# Reading a minibinder's interface with a Mur ligase protein, swap by swap

The starting design was a 73-residue, three-helix minibinder whose second and third helices lay against a bacterial Mur ligase C-terminal domain-containing protein. All structures and outcomes here were computed, and none was tested experimentally.

Target sequence: MPGTHNMLNALVAFAMAEQQGISTEKLLEGLATFKGVKRRMSFEIHSSEQLYVDDYAHHPTAIIALYQTVKSLYPSKEISIVFQPHLFSRTRDFMSDFAQSLSLFEKVYLLPIYPAREQPITGVTSEVLLTKITAPFKMMVSKKNMIEIIGKDKPSCLLSLGAGDIGLEVNHIKKALL

Starting design: MTTEELLARARELARRVGAYQRADPDIATDNEDVGEYVFRARLMMVMYRRTGDDIHLEIYIELLERALRVIES

Computed backbone of the complex, before any changes:
Amino acid sequence: MPGTHNMLNALVAFAMAEQQGISTEKLLEGLATFKGVKRRMSFEIHSSEQLYVDDYAHHPTAIIALYQTVKSLYPSKEISIVFQPHLFSRTRDFMSDFAQSLSLFEKVYLLPIYPAREQPITGVTSEVLLTKITAPFKMMVSKKNMIEIIGKDKPSCLLSLGAGDIGLEVNHIKKALL
Amino acid sequence: MTTEELLARARELARRVGAYQRADPDIATDNEDVGEYVFRARLMMVMYRRTGDDIHLEIYIELLERALRVIES
Repeated sequence: MPGTHNMLNALVAFAMAEQQGISTEKLLEGLATFKGVKRRMSFEIHSSEQLYVDDYAHHPTAIIALYQTVKSLYPSKEISIVFQPHLFSRTRDFMSDFAQSLSLFEKVYLLPIYPAREQPITGVTSEVLLTKITAPFKMMVSKKNMIEIIGKDKPSCLLSLGAGDIGLEVNHIKKALL
Repeated sequence: MTTEELLARARELARRVGAYQRADPDIATDNEDVGEYVFRARLMMVMYRRTGDDIHLEIYIELLERALRVIES
């Protein structure tokens, strides 16, 4: 995105949209796509019966922010998450914070850590993270089996989060939920 | 914190982050963590304006504090 000039134009358009009562969902989608960045609060399914949102979030505070956003928009919905932690070092450094943020959700489907180019760190796994999550329902999944599991469960409100290759599964998840 | 105290803190943090962005317009683009924290903070301000719920303002503050810690480290 071009620098400060385009930011000011976006802020003006945003203020005008608020004055005109444009839906919060449209404002959030507009802000996310204004920067040209993919997988930022992407409403993949958006109906009264089914909500599926994909997001690039990979820090615990970003997970909390997204949870609170969705919960505020849809206060009666139970929110499920499929999360792929990104990097062994980030998972190590934020292990407790990840557990706390993921424990906000009713159902947690946890993928193995996406390593990028990092080597494994002893004691730093998604299985260890899973033991620290206190959600009512939690399980380890793999990219191989998560589509079938999610398709059978059909959570009415699902978030897929992570900066790794979970993003390649978005269309498969979407099809499984429809 | 009261709503007035939260707003005062939020304005102070926004001023500090803004000063860094004016001095280095690419700071949020060049540092992915700063970029993420700033982006998420903007979404929280949208939610605060639409809902009036201080939880969004509290998360906004934390995100900007994290951005500043990265910038100033």

Helix 2 supplied most of the interface. At its polar beginning, binder Asp33, Glu36 and Tyr37 met a target loop carrying His58 and His59. Both chains had an Arg40: the target's formed a salt bridge with binder Glu36, and the binder's formed one with target Asp55.

Farther along, binder Leu43, Val46 and Met47 covered a hydrophobic patch that included target Phe14, Leu28, Leu31 and Leu73. Helix 3 ran beside the target helix spanning Thr61 to Ser72. Each variant was compared with the working design, meaning the best one up to that point.

## Asp26→Asn

In the predictions, the Asp26→Asn change seemed to hurt badly, and it was dropped. Asp26 sat in a binder loop without lasting target contact, yet the variant could not be placed reliably. The swap removed a charge while preserving shape, but the contacts did not explain its cost.

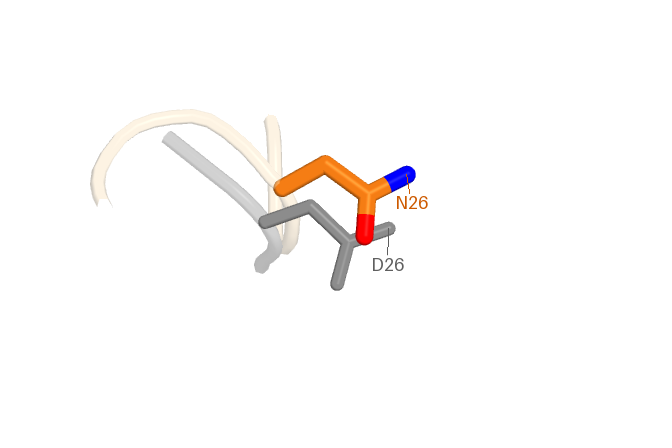
Asp26→Asn overlaid on the earlier pose, old side chain gray and new orange, with no target residue (blue in other close-ups) near enough to draw. The close-ups each come from a single predicted structure, whose polar contacts are dashed; the discussion ignores those that don't recur across predictions.

## Arg40→Trp/Arg42→Met

Introducing Arg40→Trp/Arg42→Met into helix 2 left predicted affinity about unchanged, so the working design stood. Trp40 replaced the salt bridge to target Asp55 with broad packing that reached Met41 and Leu66. Met42 left target Met7 for Leu11, Phe14, Ala15 and Leu31. The binder also shifted and lost its Glu36 salt bridge, so added burial may have offset lost charge pairing.

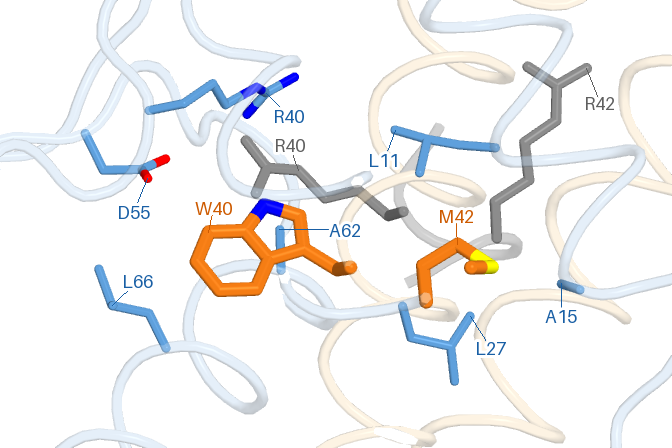
Arg40→Trp/Arg42→Met among target Leu11, Ala15, Asp55 and Leu66.

## Glu36→Gln/Tyr37→His

The model suggested that Glu36→Gln/Tyr37→His left affinity far lower than before, and the pair was discarded. These helix 2 positions had touched target His58 and His59, and no dependable binding mode remained. Neutral glutamine could not preserve the salt bridge to target Arg40, though either swap might have been responsible.

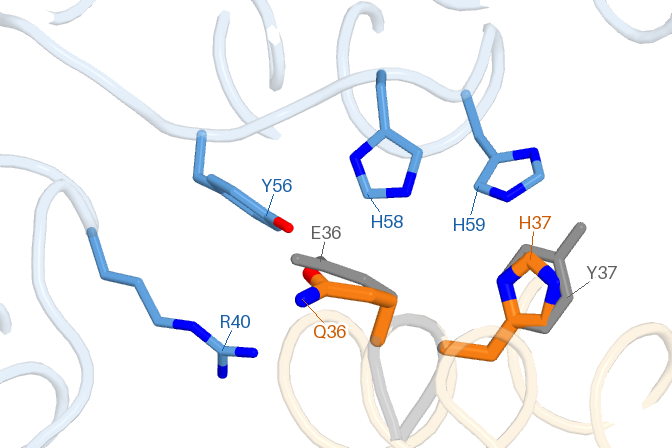
Glu36→Gln/Tyr37→His overlaid on the earlier pose beside target Arg40, His58 and His59.

## Glu36→Tyr

The Glu36→Tyr variant was predicted to bind far more weakly than the working design and was set aside. Here, changing position 36 alone was enough to leave the binder's placement uncertain. A bulky neutral ring probably made a poor substitute for a carboxylate beside target Arg40 and His58.

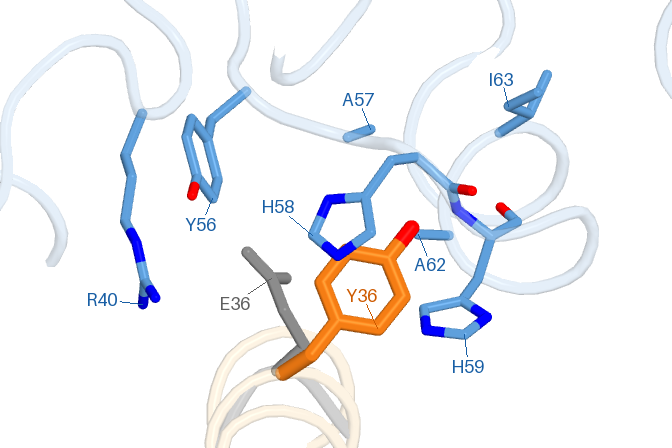
Glu36→Tyr overlaid on the earlier pose near target Arg40, Tyr56 and His58.

## Asp33→Leu/Phe39→His

The Asp33→Leu/Phe39→His variant was one to drop, with far worse computed binding. On helix 2, Asp33 had hydrogen-bonded to target His59, while Phe39 had rested against target Ala32 and Arg40. Leucine's side chain cannot make that bond, and histidine is more polar than phenylalanine. Either difference could explain why no convincing complex emerged.

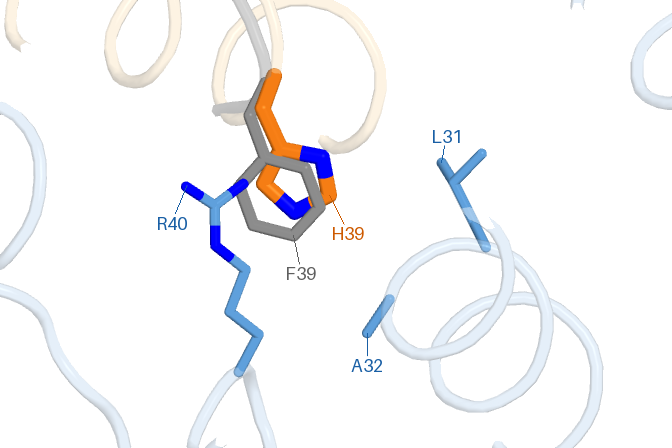
Phe39→His overlaid on the earlier pose by target Leu31, Ala32 and Arg40.

## Leu43→Phe/His56→Leu

The Leu43→Phe/His56→Leu change appeared to damage modelled binding severely and was rejected. With no trustworthy pose, the cause stayed open. On helix 2, phenylalanine may have crowded the space beside target Leu28 and Leu31. On helix 3, leucine could not keep His56's hydrogen bond to target Ser72.

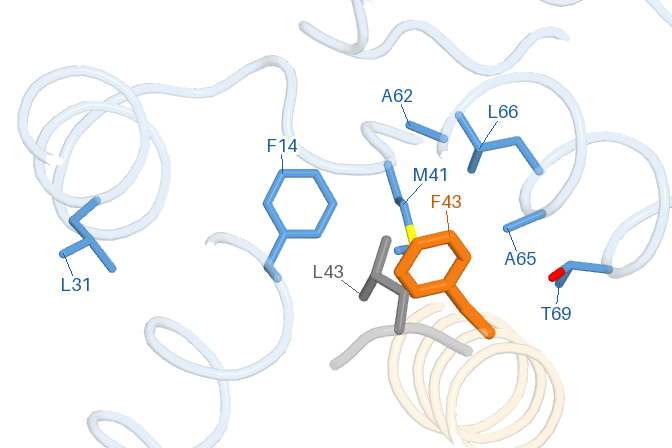
Leu43→Phe among target Phe14, Leu31, Met41 and Leu66.

## Tyr37→Ala/Arg40→His

Introducing Tyr37→Ala/Arg40→His greatly increased predicted affinity, and this became the working design. On helix 2, Ala37 gave up contact with target His59. His40 exchanged the salt bridge to target Asp55 for a hydrogen bond and nestled against Tyr56, Ala57, Ala62 and Leu66. A compact polar ring plausibly suited this partly hydrophobic site.

Neighbouring contacts changed too. Binder Asp33 moved its hydrogen bond from target His59 to His58, and binder Glu36 lost its salt bridge but gained packing and a backbone hydrogen bond with target Tyr56. Neither swap was tested alone, so the credit belonged to the pair.

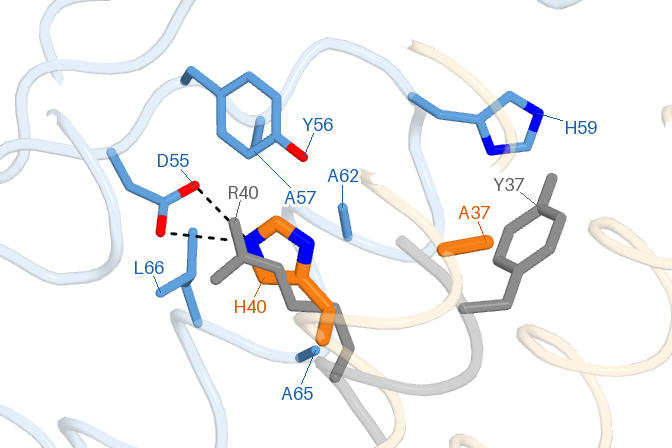
Tyr37→Ala/Arg40→His with target Asp55, Tyr56, His59 and Leu66.

## Phe39→Tyr/Arg66→Asp

The model put affinity far lower after Phe39→Tyr/Arg66→Asp, so neither was kept. Phe39 had leaned on target Arg40, and Arg66 on helix 3 had hydrogen-bonded to target His59. The variant's position was unresolved, perhaps because of the added hydroxyl, the reversed charge or both.

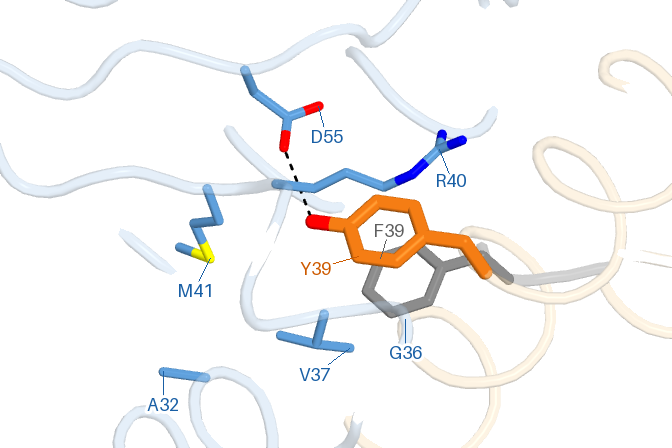
Phe39→Tyr near target Arg40, Met41 and Asp55.

## Thr29→Glu

The Thr29→Glu variant was a stronger predicted binder than the working design and replaced it. Neither residue at this binder loop position touched the target consistently, so direct contacts offered no explanation. Longer-range electrostatics or a change in loop shape may have contributed.

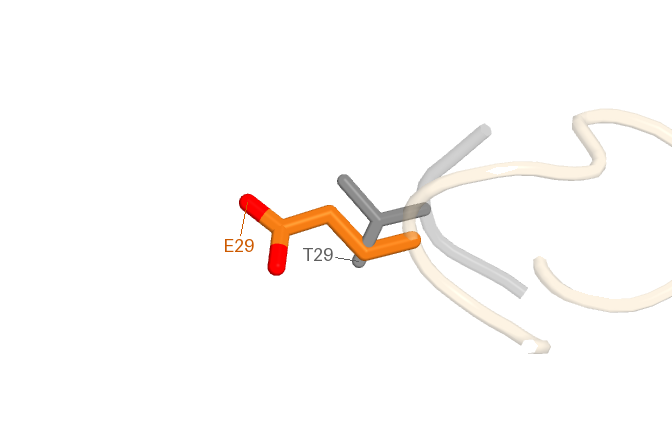
Thr29→Glu, with no target residue close enough to show.

## Phe39→Val/Leu43→Val

Phe39→Val/Leu43→Val was dropped, as it was expected to bind far worse. In the working design, Phe39 met target Arg40 and Leu43 met target Met41 and Leu66. Valine is shorter and less favourable in a helix, so lost reach or a destabilized helix 2 might explain the absence of a settled pose.

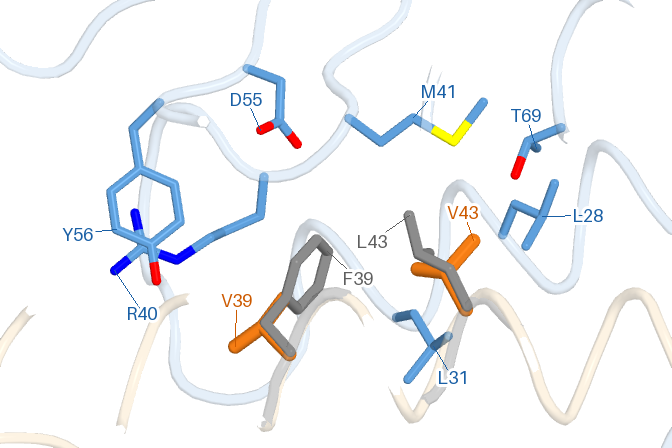
Phe39→Val/Leu43→Val overlaid on the earlier pose near target Leu28, Arg40 and Met41.

## Ala41→Ile/Arg49→Val

The Ala41→Ile/Arg49→Val change seemed very harmful to predicted binding and was not retained. On helix 2, Ala41 had grazed target Met7, while Arg49 had stretched across target Leu11 and Phe14. No reliable arrangement emerged, possibly through crowding at 41 or lost reach at 49.

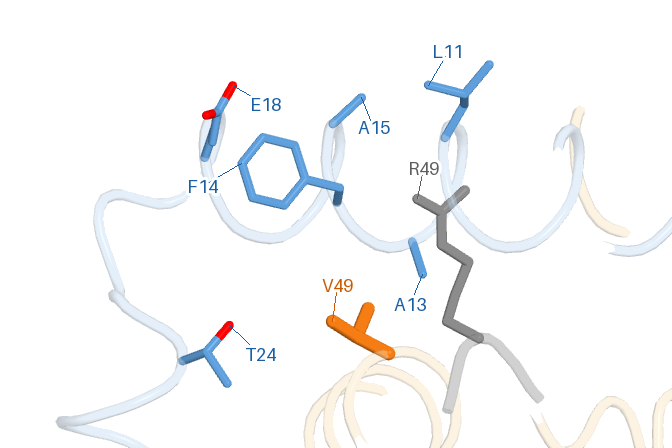
Arg49→Val beside target Leu11, Phe14 and Glu18.

## Arg22→Leu/Phe39→Gln

Introducing Arg22→Leu/Phe39→Gln sharply decreased computed affinity, and the working design stayed. Arg22 on helix 1 had no persistent target partner, whereas Phe39 had lain against target Arg40. Losing that ring was a plausible reason for the ill-defined complex, although Phe39 was never changed alone.

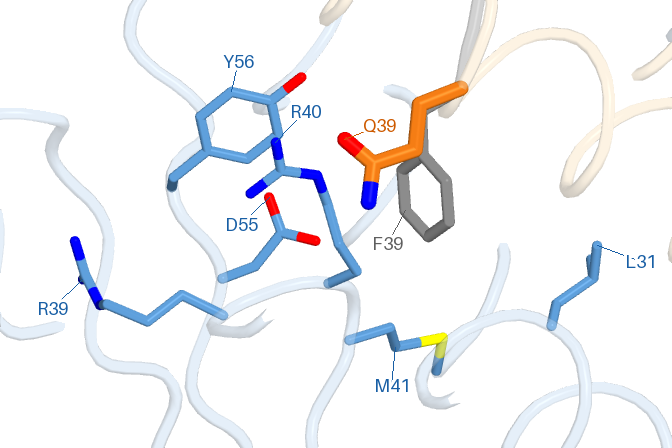
Phe39→Gln overlaid on the earlier pose by target Leu31, Arg40 and Tyr56.

## Gln21→His/Arg49→Leu

The model indicated that Gln21→His/Arg49→Leu left affinity much lower, and the pair was abandoned. The binder shifted, with position 21 on helix 1 losing its light touch on target Asn6 and position 49 leaving target Leu11 and Phe14. Like valine, leucine may have been too short at 49, despite being hydrophobic.

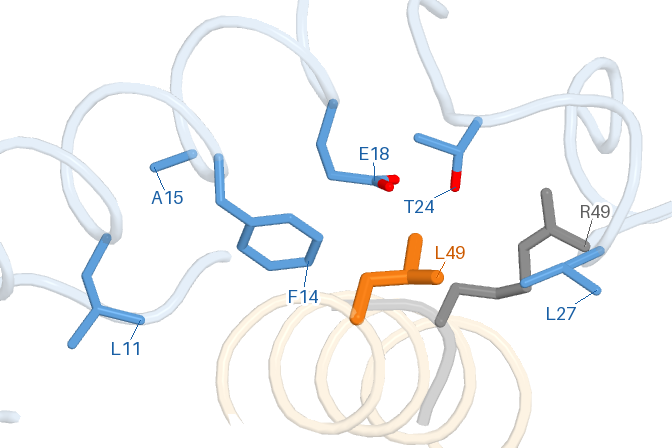
Arg49→Leu with target Leu11, Phe14 and Glu18.

## Glu62→Arg/Arg66→Asn

The Glu62→Arg/Arg66→Asn variant was modelled as a stronger binder and became the working design. On helix 3, Glu62 had hydrogen-bonded to target Thr61, and Arg66 to target His59. Both replacements only brushed Thr61, with Arg62 also skimming target Ile64. These lighter contacts did not account for the gain.

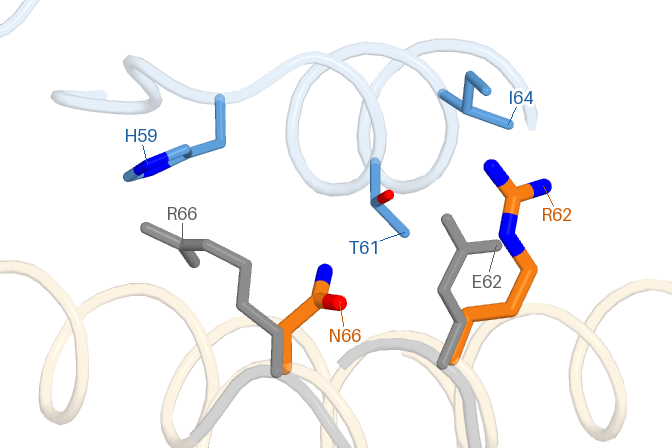
Glu62→Arg/Arg66→Asn beside target His59, Thr61 and Ile64.

## Met44→Ser

The Met44→Ser variant brought no real gain or loss in predicted binding, so methionine stayed. Contact between this helix 2 position and target Ala65 became faint, while binder Arg42 picked up target Leu11. Methionine's bulk was apparently dispensable.

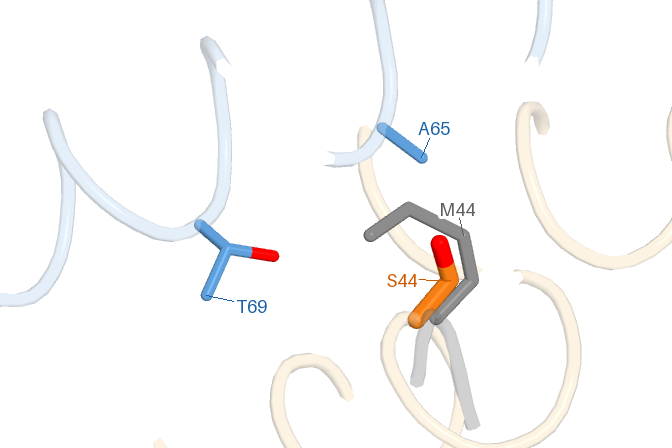
Met44→Ser near target Ala65 and Thr69.

## His40→Trp/Met44→Trp

The His40→Trp/Met44→Trp change seemed to hurt computed binding greatly and was discarded. It replaced the histidine bonded to target Asp55 and added bulk beside target Ala65, leaving no credible pose. Trp40 had been tolerated earlier in a different sequence, so the trouble may have come from Trp44, two large rings a turn apart, or the loss of histidine's fit.

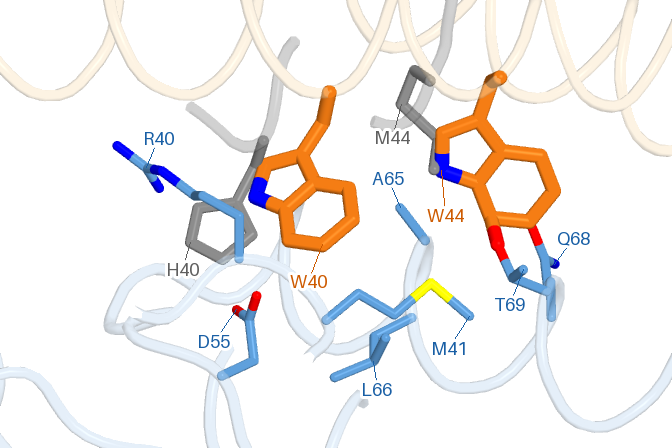
His40→Trp/Met44→Trp among target Met41, Asp55, Ala65 and Leu66.

## Glu36→Leu

Introducing Glu36→Leu lowered predicted affinity steeply, so glutamate remained. Glu36 had hydrogen-bonded to the backbones and side chains of target His58 and His59, whereas leucine merely rested against target Arg40 and Tyr56. Binder Asp33, His40 and Leu43 also lost contacts. A new hydrogen bond from binder Glu32 to target Tyr56 apparently could not compensate.

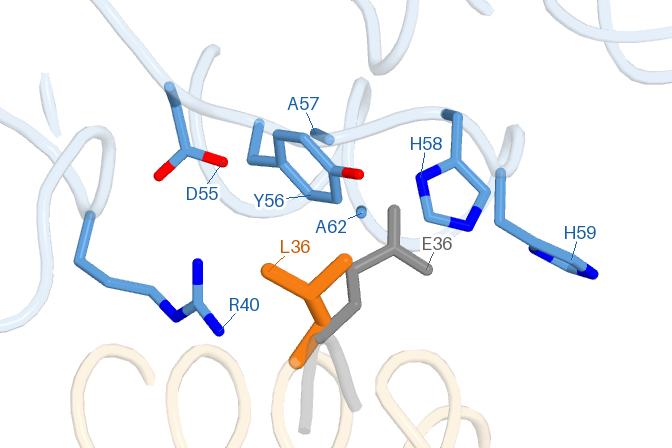
Glu36→Leu with target Arg40, Tyr56, His58 and His59.

## The design with Thr29→Glu/Tyr37→Ala/Arg40→His/Glu62→Arg/Arg66→Asn

The best design overall carried these five swaps and was predicted to bind far better than the start, with a confidently modelled interface.

Final sequence: MTTEELLARARELARRVGAYQRADPDIAEDNEDVGEAVFHARLMMVMYRRTGDDIHLEIYIRLLENALRVIES

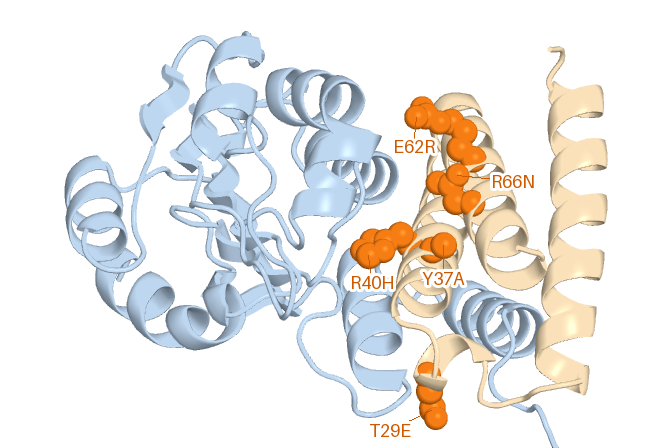
The whole final complex, with the target pale blue, the binder pale orange and side chains that differ from the start as orange spheres.

## What this target wants from a binder

The predictions favoured a polar anchor at the beginning of helix 2. Binder Glu36 had the clearest support, since its carboxylate engaged target His58 and His59 and every replacement fared far worse. Nearby, they favoured histidine at 40, bonded to target Asp55, together with a small alanine at 37.

Farther along, the preferred binder kept aromatic Phe39 against target Leu31 and Arg40, aliphatic Leu43 in the hydrophobic patch, and long, positive Arg49, which finally paired with target Glu18. It also kept polar Asp33 and His56, bonded to target His58 and Ser72 respectively. Evidence for all these positions came only from paired swaps.

At the margins, the predictions favoured binder Glu29 and the Arg62/Asn66 pair, and tolerated serine at 44. They argued against neutralizing Asp26 or Glu36, shrinking 39 and 43 together, or placing tryptophans at both 40 and 44.